Antibody mutations at a site on a BrnT family toxin

How can one antibody suit both an oily strand and the acidic residues and exposed backbone around it? Nonpolar surface favors burial, while polar groups need partners to replace the water they lose. This site on a BrnT family toxin from Desulfovibrionaceae presents both demands.

Target sequence: MRFEFDTNKSHANRTKHGIDFIEIQALWDDPDLLVIPAKTEDEPRFLAIGRIAGKHWSVVITFRGQAVRIISARRSRKNEVLLYEG

Starting antibody Fv: VH: EVQLVESGGGLVQPGGSLRLSCAASGFTFRDHRMSWVRQAPGKGPEWVANISHRGDRIHYVDSVKGRFTISRDNAKNSLYLQMNSLRAEDTAVYYCARHRRRFNIIGYWGQGTLVTVSS VL: DIQMTQSPSSLSASVGDRVTVTCRASEFILLLLNWYQQKPGKAPKVLIYAATYLLSGVPSRFSGSGSGTDFTLTISSLQPEDFATYYCQQNMKVPYTFGQGTKLEIK

This is the structural model for those sequences.
């Protein structure tokens, strides 16, 4: 799995949400990782929901060829945890 | 080739028990969520149970809770369904099914095994 | 539990016809709606996931639309191999539920 992201947004995400876009890549080691449709703008977006070290994280992504572009990452909300747990 | 082969179906009286097995090959079994889905004659499919890749998260449809137990053995690439206290309404073809990570689709189904619960 | 209601229960159509099947969920399911095709004696096969996305290898005459509670499967030019029963299914929350099915008969 190859990842792309904006370095400045990654730093801002760490400040705001406690994780940067390098650290969040560990989410893709979760075999139960769930990917669902997210709010659509010009480019289709998806929400990846998974666990890292017992904590649930939600990541907004888009696909760029064979790569995953990371847009934002935060702790999962209750309804996102319930969807993942199902 | 991905294969899911169910076995253990048959004719059983109400109140009886059966154990279904599903042998998986052609993929890394321990990396996938798995389900049992059943289909009664002339009816649509009914999802019965699922199990996470490690077996630590399990869900059942309410009608089978307390009677059925889903389990897996990742070393043997096998999925199981222990069915106790069987009822006539449990009569169906039972499918072993593999989930896909993207959208948690029930994406690959075996050929099924028939369970008939009849006096 | 989320109930899935399909319409019609059955329909007959000719090769080349445009066919539409609808599915209604009893509560909001976003885009978490899948369509399956089942031929007699076979397991169901996924055609469409997340309401609109075709699985690889599914003919382009199949399309899906809708969001929220109302969803549609369309076959733009019916072929003889499309004779089957079609099911919608939600995976928003357990228990994952299927519609009662639409049996498509080709005249």
């Amino acid at each position: 799995m190859r990842f792309e992201f904006d370095t400045n947004k990654s730093h801002a995400n760490r400040t705001k949400h406690g994780i940067d876009f390098i650290e969040i890549q560990a989410l893709w080691d979760d075999p139960d990782l769930l990917v669902i449709p997210a709010k659509t703008e010009d480019e289709p977006r998806f929400l990846a929901i998974g666990r890292i070290a017992g904590k649930h994280w939600s990541v907004v992504i888009t696909f760029r060829g064979q790569a995953v572009r990371i847009i934002s990452a935060r702790r999962s909300r209750k309804n996102e945890v319930l969807l993942y747990e199902g | 080739e991905v294969q899911l082969v169910e076995s253990g179906g048959g004719l059983v009286q109400p109140g009886g028990s059966l154990r279904l097995s599903c042998a998986a090959s052609g993929f890394t079994f321990r990396d996938h969520r798995m389900s049992w889905v059943r289909q009664a004659p002339g009816k649509g499919p009914e999802w019965v149970a699922n199990i996470s890749h490690r077996g630590d998260r399990i869900h059942y449809v309410d009608s089978v809770k307390g009677r059925f137990t889903i389990s897996r053995d990742n070393a043997k690439n096998s999925l199981y369904l222990q069915m106790n206290s069987l009822r006539a309404e449990d009569t169906a073809v039972y499918y072993c099914a593999r989930h896909r990570r993207r959208f948690n689709i029930i994406g690959y189904w075996g050929q099924g095994t028939l369970v008939t619960v009849s006096s | 539990d989320i109930q899935m209601t399909q319409s019609p229960s059955s329909l007959s159509a000719s090769v080349g016809d445009r066919v539409t099947v609808t599915c209604r969920a009893s509560e909001f399911i976003l885009l978490l709606l899948n369509w399956y095709q089942q031929k007699p004696g076979k397991a169901p096969k996924v055609l469409i996931y997340a309401a609109t996305y075709l699985l690889s290898g599914v003919p382009s005459r199949f399309s899906g639309s809708g969001s929220g509670t109302d969803f549609t499967l369309t076959i733009s030019s019916l072929q003889p191999e499309d004779f089957a029963t079609y099911y919608c299914q939600q995976n928003m929350k357990v228990p994952y539920t299927f519609g009662q099915g639409t049996k498509l008969e080709i005249k």

All structures and binding outcomes here are a model's predictions, not measurements. Numbering runs sequentially along each chain. Antibody residues are marked heavy or light, and all others belong to the target. Each trial mutates the parent, meaning the best design so far, and is compared with it.

Trial 1. Q: What does heavy F103R do in CDR-H3? A: Predicted binding is far weaker. The phenylalanine rests against target V35, I36, P37 and F46, and its backbone hydrogen-bonds to that of V35. The variant has no reliable pose, but a charge probably fits poorly on this nonpolar patch. The starting design remains the parent.

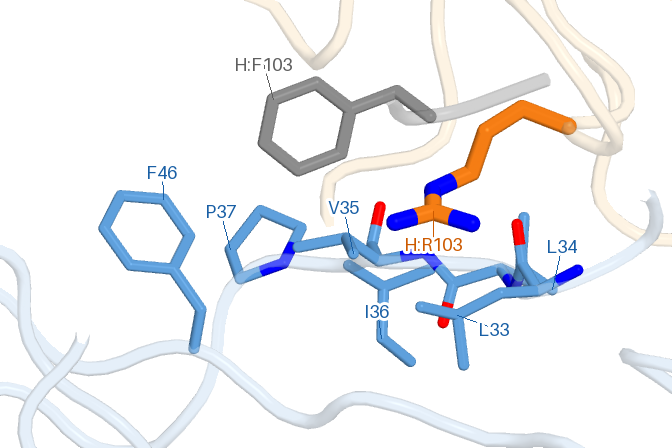
Heavy F103R is laid onto the parent's pose near target V35, I36, P37 and F46, with the old side chain gray, the new one orange and target residues blue. Here and below, any dashes link polar atoms that lie close in one sampled model; the text goes by what most predictions agree on, which may be fewer bonds.

Trial 2. Q: How does heavy R57S fare in CDR-H2? A: It comes out behind in the prediction and is dropped. The arginine forms salt bridges with target D32 and E85 and hydrogen-bonds to the E85 backbone. Serine's contacts are uncertain, but losing those attractions plausibly outweighs any relief from repulsion by nearby target R51.

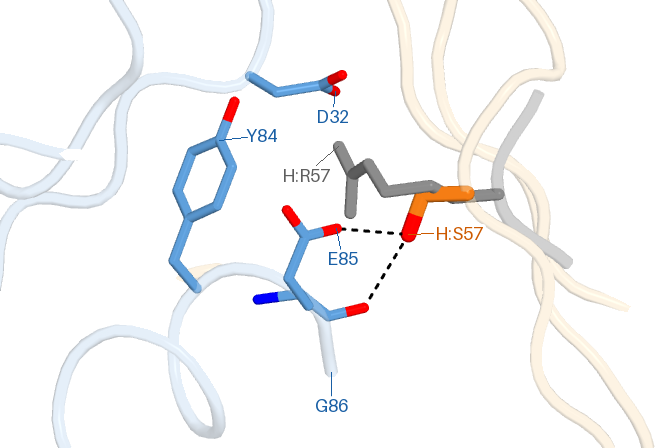
Heavy R57S is shown with target D32, Y84, E85 and G86.

Trial 3. Q: What about heavy R33S in CDR-H1? A: Predicted binding is much weaker, so the parent stays. This arginine lies against target D32, pairs with its charge and hydrogen-bonds to the backbones of D32, Y84 and G86. The model cannot place the variant confidently; a short, neutral serine presumably cannot span those partners.

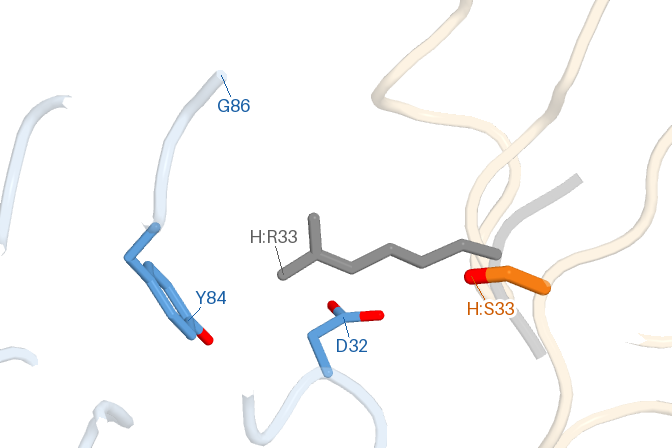
Heavy R33S appears beside target D32, Y84 and G86.

Trial 4. Q: What follows from light Y53D in CDR-L2? A: The variant falls behind in the prediction and is set aside. Tyrosine leans on target F46. No dependable pose shows what aspartate does, but a small carboxylate is likely a poorer neighbor for an aromatic ring.

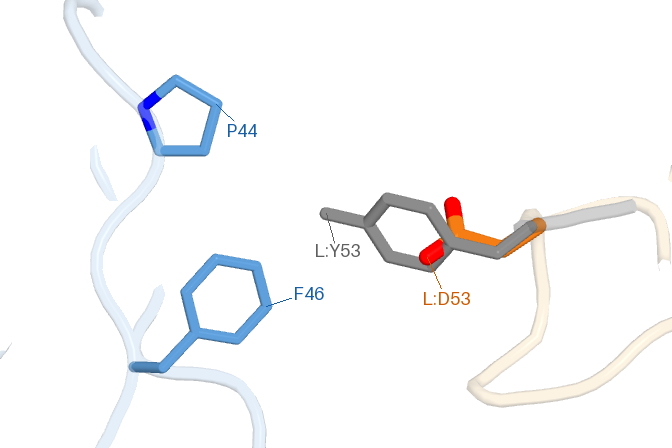
Light Y53D is drawn with target P44 and F46.

Trial 5. Q: How does heavy N50L in CDR-H2 compare? A: Predicted binding is weaker, and asparagine stays. Its amide hydrogen-bonds to the backbone of target G86, the last residue shown. A leucine side chain cannot make that bond, which may explain the loss, although the variant's pose is unresolved.

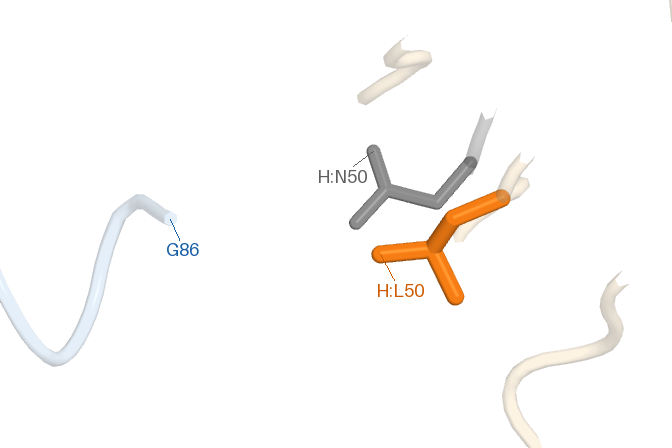
Heavy N50L is shown near target G86.

Trial 6. Q: And heavy N50Q, at the same position? A: It too comes out behind in the prediction and is discarded. Glutamine retains the amide but adds a carbon, and no trustworthy pose results. Together, the two mutations suggest that the bond to target G86 depends on reach as well as polarity.

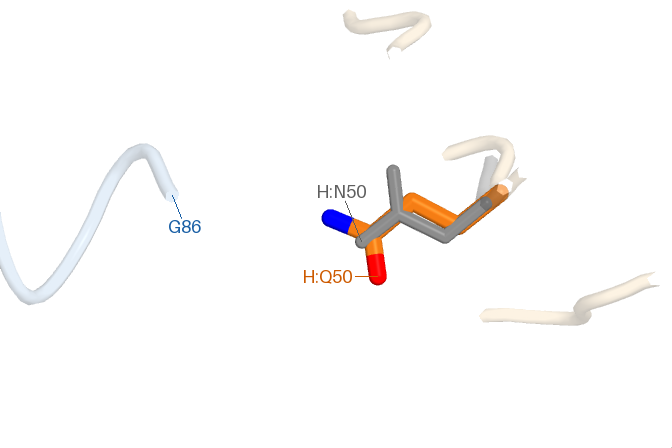
Heavy N50Q is shown near target G86.

Trial 7. Q: What happens with heavy H53G in CDR-H2? A: Predicted binding weakens, leaving the parent in place. Histidine touches target P31 and D32 and hydrogen-bonds to D32. The variant's contacts are unclear, but removing the whole side chain may sacrifice packing or loosen the loop.

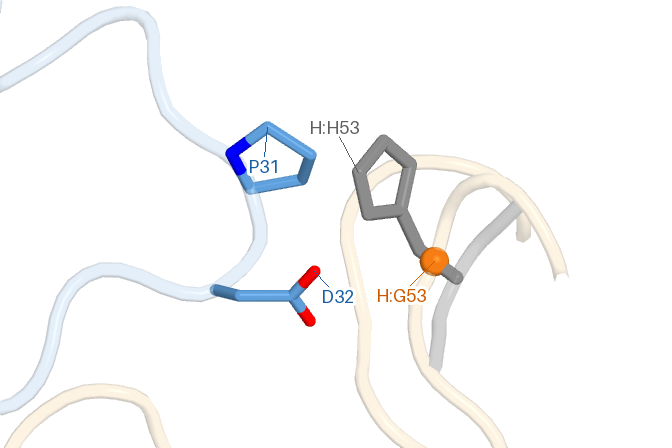
Heavy H53G appears with target P31 and D32.

Trial 8. Q: What does heavy R101Y do in CDR-H3? A: It comes out about level in the prediction and is not kept. Arginine hydrogen-bonds to the backbone of target D30 and rests on L33, whereas tyrosine only grazes P31 and L33. Light M92 gains contact with target L83. Either that compensates, or the arginine's contacts contribute little.

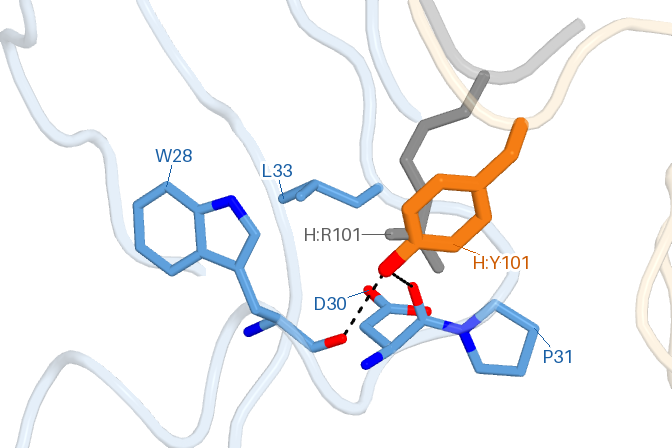
Heavy R101Y is drawn among target W28, D30, P31 and L33.

Trial 9. Q: How does heavy H59M fare in CDR-H2? A: Predicted binding is about the same, so the parent stands. Histidine hydrogen-bonds to the backbone of target E85 and sits against G86; methionine merely brushes G86. Heavy R33 loses its packing on D32 and its bonds to the D32 and G86 backbones. A new backbone bond between heavy R102 and target V35 may offset these losses.

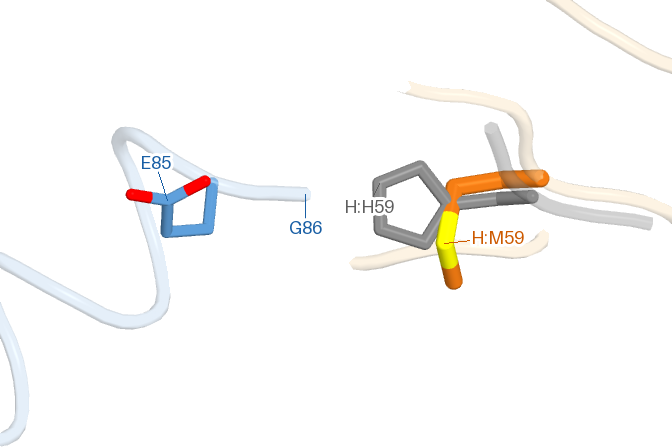
Heavy H59M is shown beside target E85 and G86.

Trial 10. Q: What comes of light L31F in CDR-L1? A: It finishes behind in the prediction and is dropped. Leucine nestles against target P37. The larger, rigid ring may fit that spot less well, though there is no firm pose to confirm it.

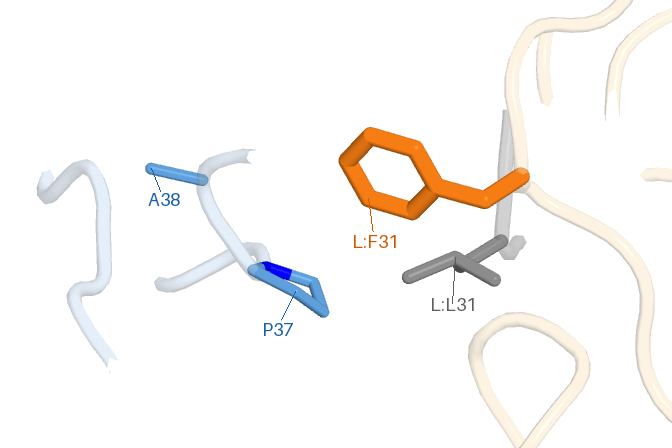
Light L31F appears with target P37 and A38.

Trial 11. Q: What about heavy R101I in CDR-H3? A: Predicted binding is essentially unchanged, and the parent is retained. Isoleucine gives up the contacts with target D30 and L33 and makes no lasting replacement. Heavy R102 picks up L33 and a backbone bond to V35, and heavy H59 bonds to the G86 backbone. These gains may balance losses at heavy R33, namely its packing and salt bridge with D32 and its bond to the Y84 backbone.

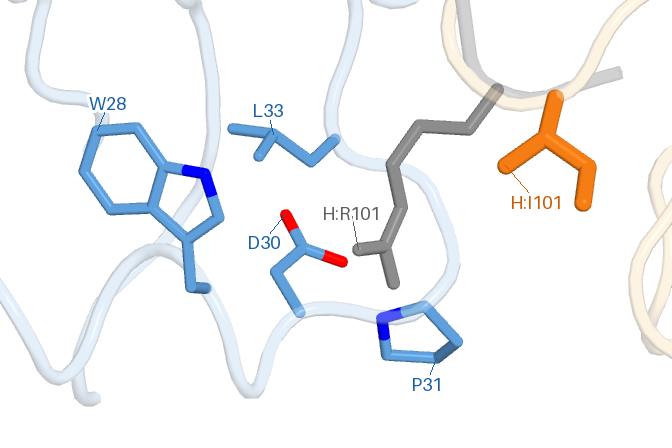
Heavy R101I is shown with target W28, D30, P31 and L33.

Trial 12. Q: And heavy R101G? A: It roughly ties in the prediction and is not carried forward. Glycine holds no steady contact with target D30, L33 or anything else on the toxin. The backbone bond to V35 passes from heavy F103 to heavy R102, while heavy R33 loses its bond to G86 and heavy N104 leaves L34. Three dissimilar replacements faring alike suggest that this side chain is dispensable.

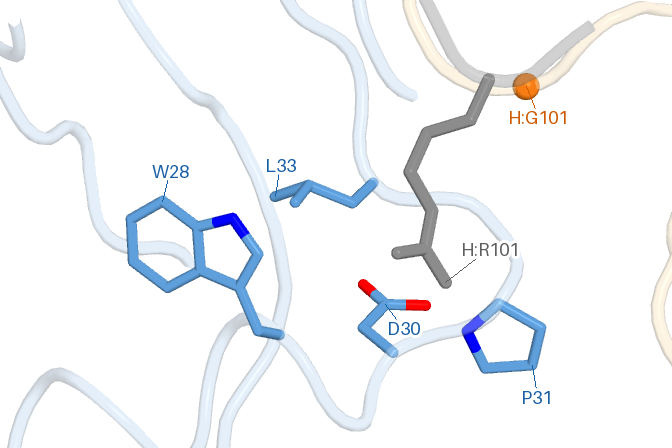
Heavy R101G appears near target W28, D30, P31 and L33.

Trial 13. Q: How does heavy R102K in CDR-H3 compare? A: Predicted binding holds about steady, and the parent stays. Both side chains lie against target F63, probably because each offers a long hydrocarbon stem beneath its positive tip.

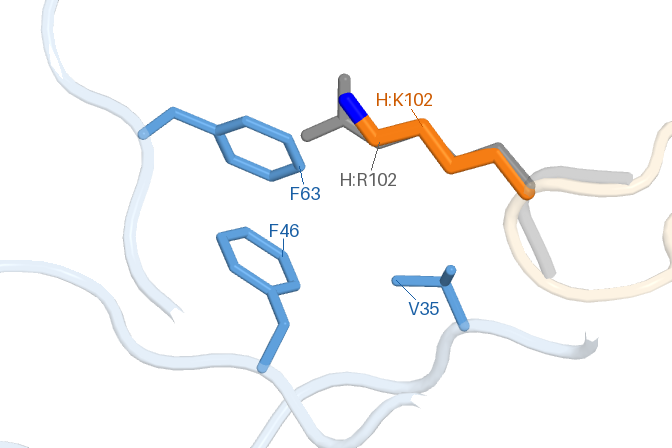
Heavy R102K is drawn with target V35, F46 and F63.

Trial 14. Q: What does light A50I do in CDR-L2? A: Predicted binding is weaker, so alanine remains. Its methyl group meets target P37. The variant cannot be placed reliably, but a branched side chain may crowd this contact.

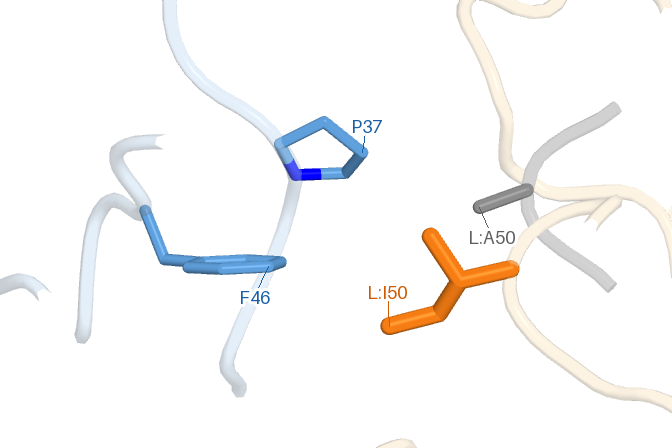
Light A50I is shown beside target P37 and F46.

Trial 15. Q: What happens with light L31I in CDR-L1? A: It comes out far behind in the prediction and is discarded. Leucine touches target P37, while the isoleucine variant has no settled pose. Since phenylalanine also loses here, shape seems to matter beyond hydrophobicity, but the contacts do not explain so large a drop.

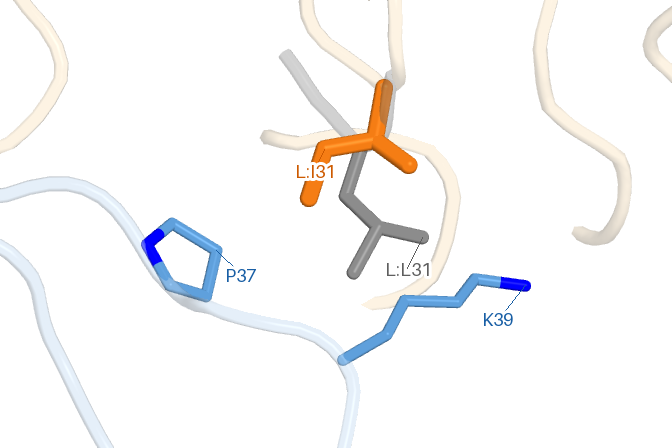
Light L31I appears with target P37 and K39.

Trial 16. Q: How does light L30K fare in CDR-L1? A: Predicted binding is stronger, and this variant becomes the parent. Neither residue contacts the target steadily. Elsewhere, heavy R57 loses its salt bridge with target E85 and heavy R101 its packing on L33, so the contacts do not explain the gain. Lysine may simply suit an exposed position better.

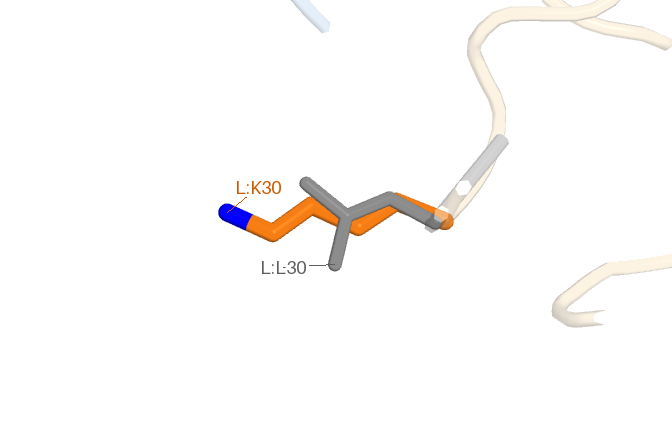
Light L30K is shown with no target residue close enough to draw.

Trial 17. Q: What follows from heavy F103Q in CDR-H3? A: Predicted binding is far weaker, and the light L30K parent stays. In that parent, phenylalanine presses against target V35 and F46; glutamine yields no convincing pose. With both charged and neutral polar replacements losing heavily, the likely cause is removal of the large nonpolar ring.

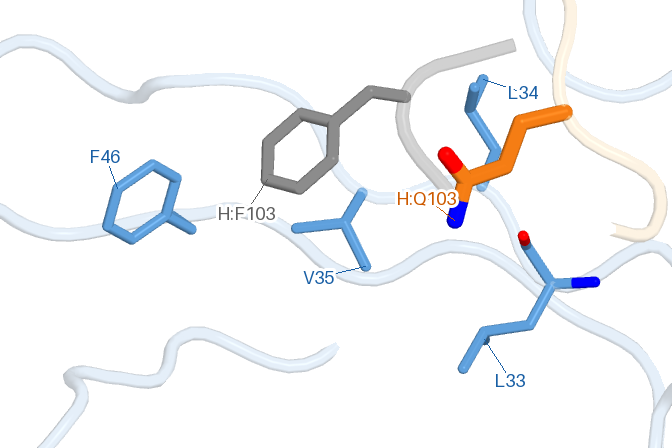
Heavy F103Q is laid onto the parent's pose near target L33, L34, V35 and F46.

Trial 18. Q: What does heavy H53A do in CDR-H2? A: It comes out far ahead in the prediction and is kept. Histidine touches target P31 and D32 and hydrogen-bonds to D32; alanine still touches P31 and bonds to D32 through its backbone. Neighboring heavy R54 gains those same two interactions, despite nearing the like charge of target R51. Meanwhile, heavy F103 loses packing on V35 and F46, and light L31 leaves P37. Alanine plausibly lets the loop's backbone approach D32 while keeping a methyl group and a stiffness that glycine lacks, though the glycine trial uses an earlier parent.

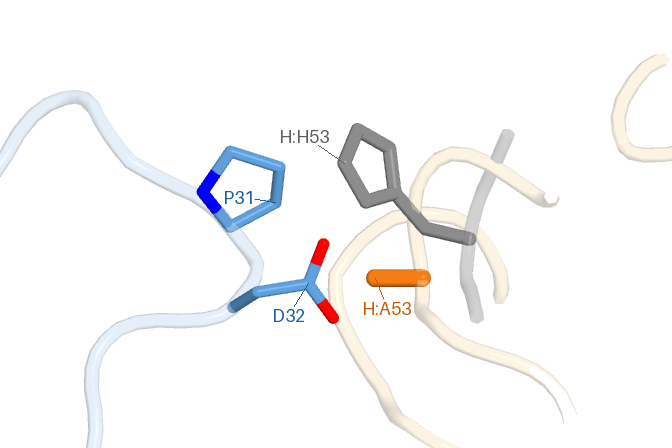
Heavy H53A appears with target P31 and D32.

The best design combines light L30K and heavy H53A. Its interface is confidently modelled, and its predicted binding is far stronger than the starting design's.

Final sequence: VH: EVQLVESGGGLVQPGGSLRLSCAASGFTFRDHRMSWVRQAPGKGPEWVANISARGDRIHYVDSVKGRFTISRDNAKNSLYLQMNSLRAEDTAVYYCARHRRRFNIIGYWGQGTLVTVSS VL: DIQMTQSPSSLSASVGDRVTVTCRASEFIKLLLNWYQQKPGKAPKVLIYAATYLLSGVPSRFSGSGSGTDFTLTISSLQPEDFATYYCQQNMKVPYTFGQGTKLEIK

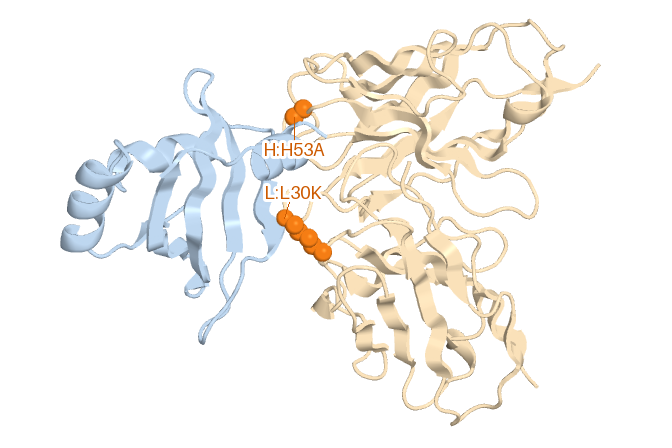
The final complex shows the target in pale blue and the antibody in pale orange, with the side chains of light L30K and heavy H53A as orange spheres.

So what does this target want from a binder? On the nonpolar strand around target V35 to P37, the predictions favor phenylalanine at heavy 103, supported by a small alanine at light 50 and an aromatic tyrosine at light 53. Around target D32 and Y84 to G86, they favor arginines at heavy 33 and 57, which supply both charge and hydrogen bonds, and alanine at heavy 53, where the loop's backbone meets D32.

They also prefer lysine to leucine at light 30, outside direct contact. Heavy N50 and light L31 beat their tested replacements in the starting design, although neither holds a steady contact in the final model. Heavy 101 tolerates varied side chains, heavy 59 accepts methionine and heavy 102 accepts lysine. The predictions argue against polar replacements for heavy F103, an acid at light 53, extra bulk at light 50, serine in place of either key arginine, and glycine at heavy 53.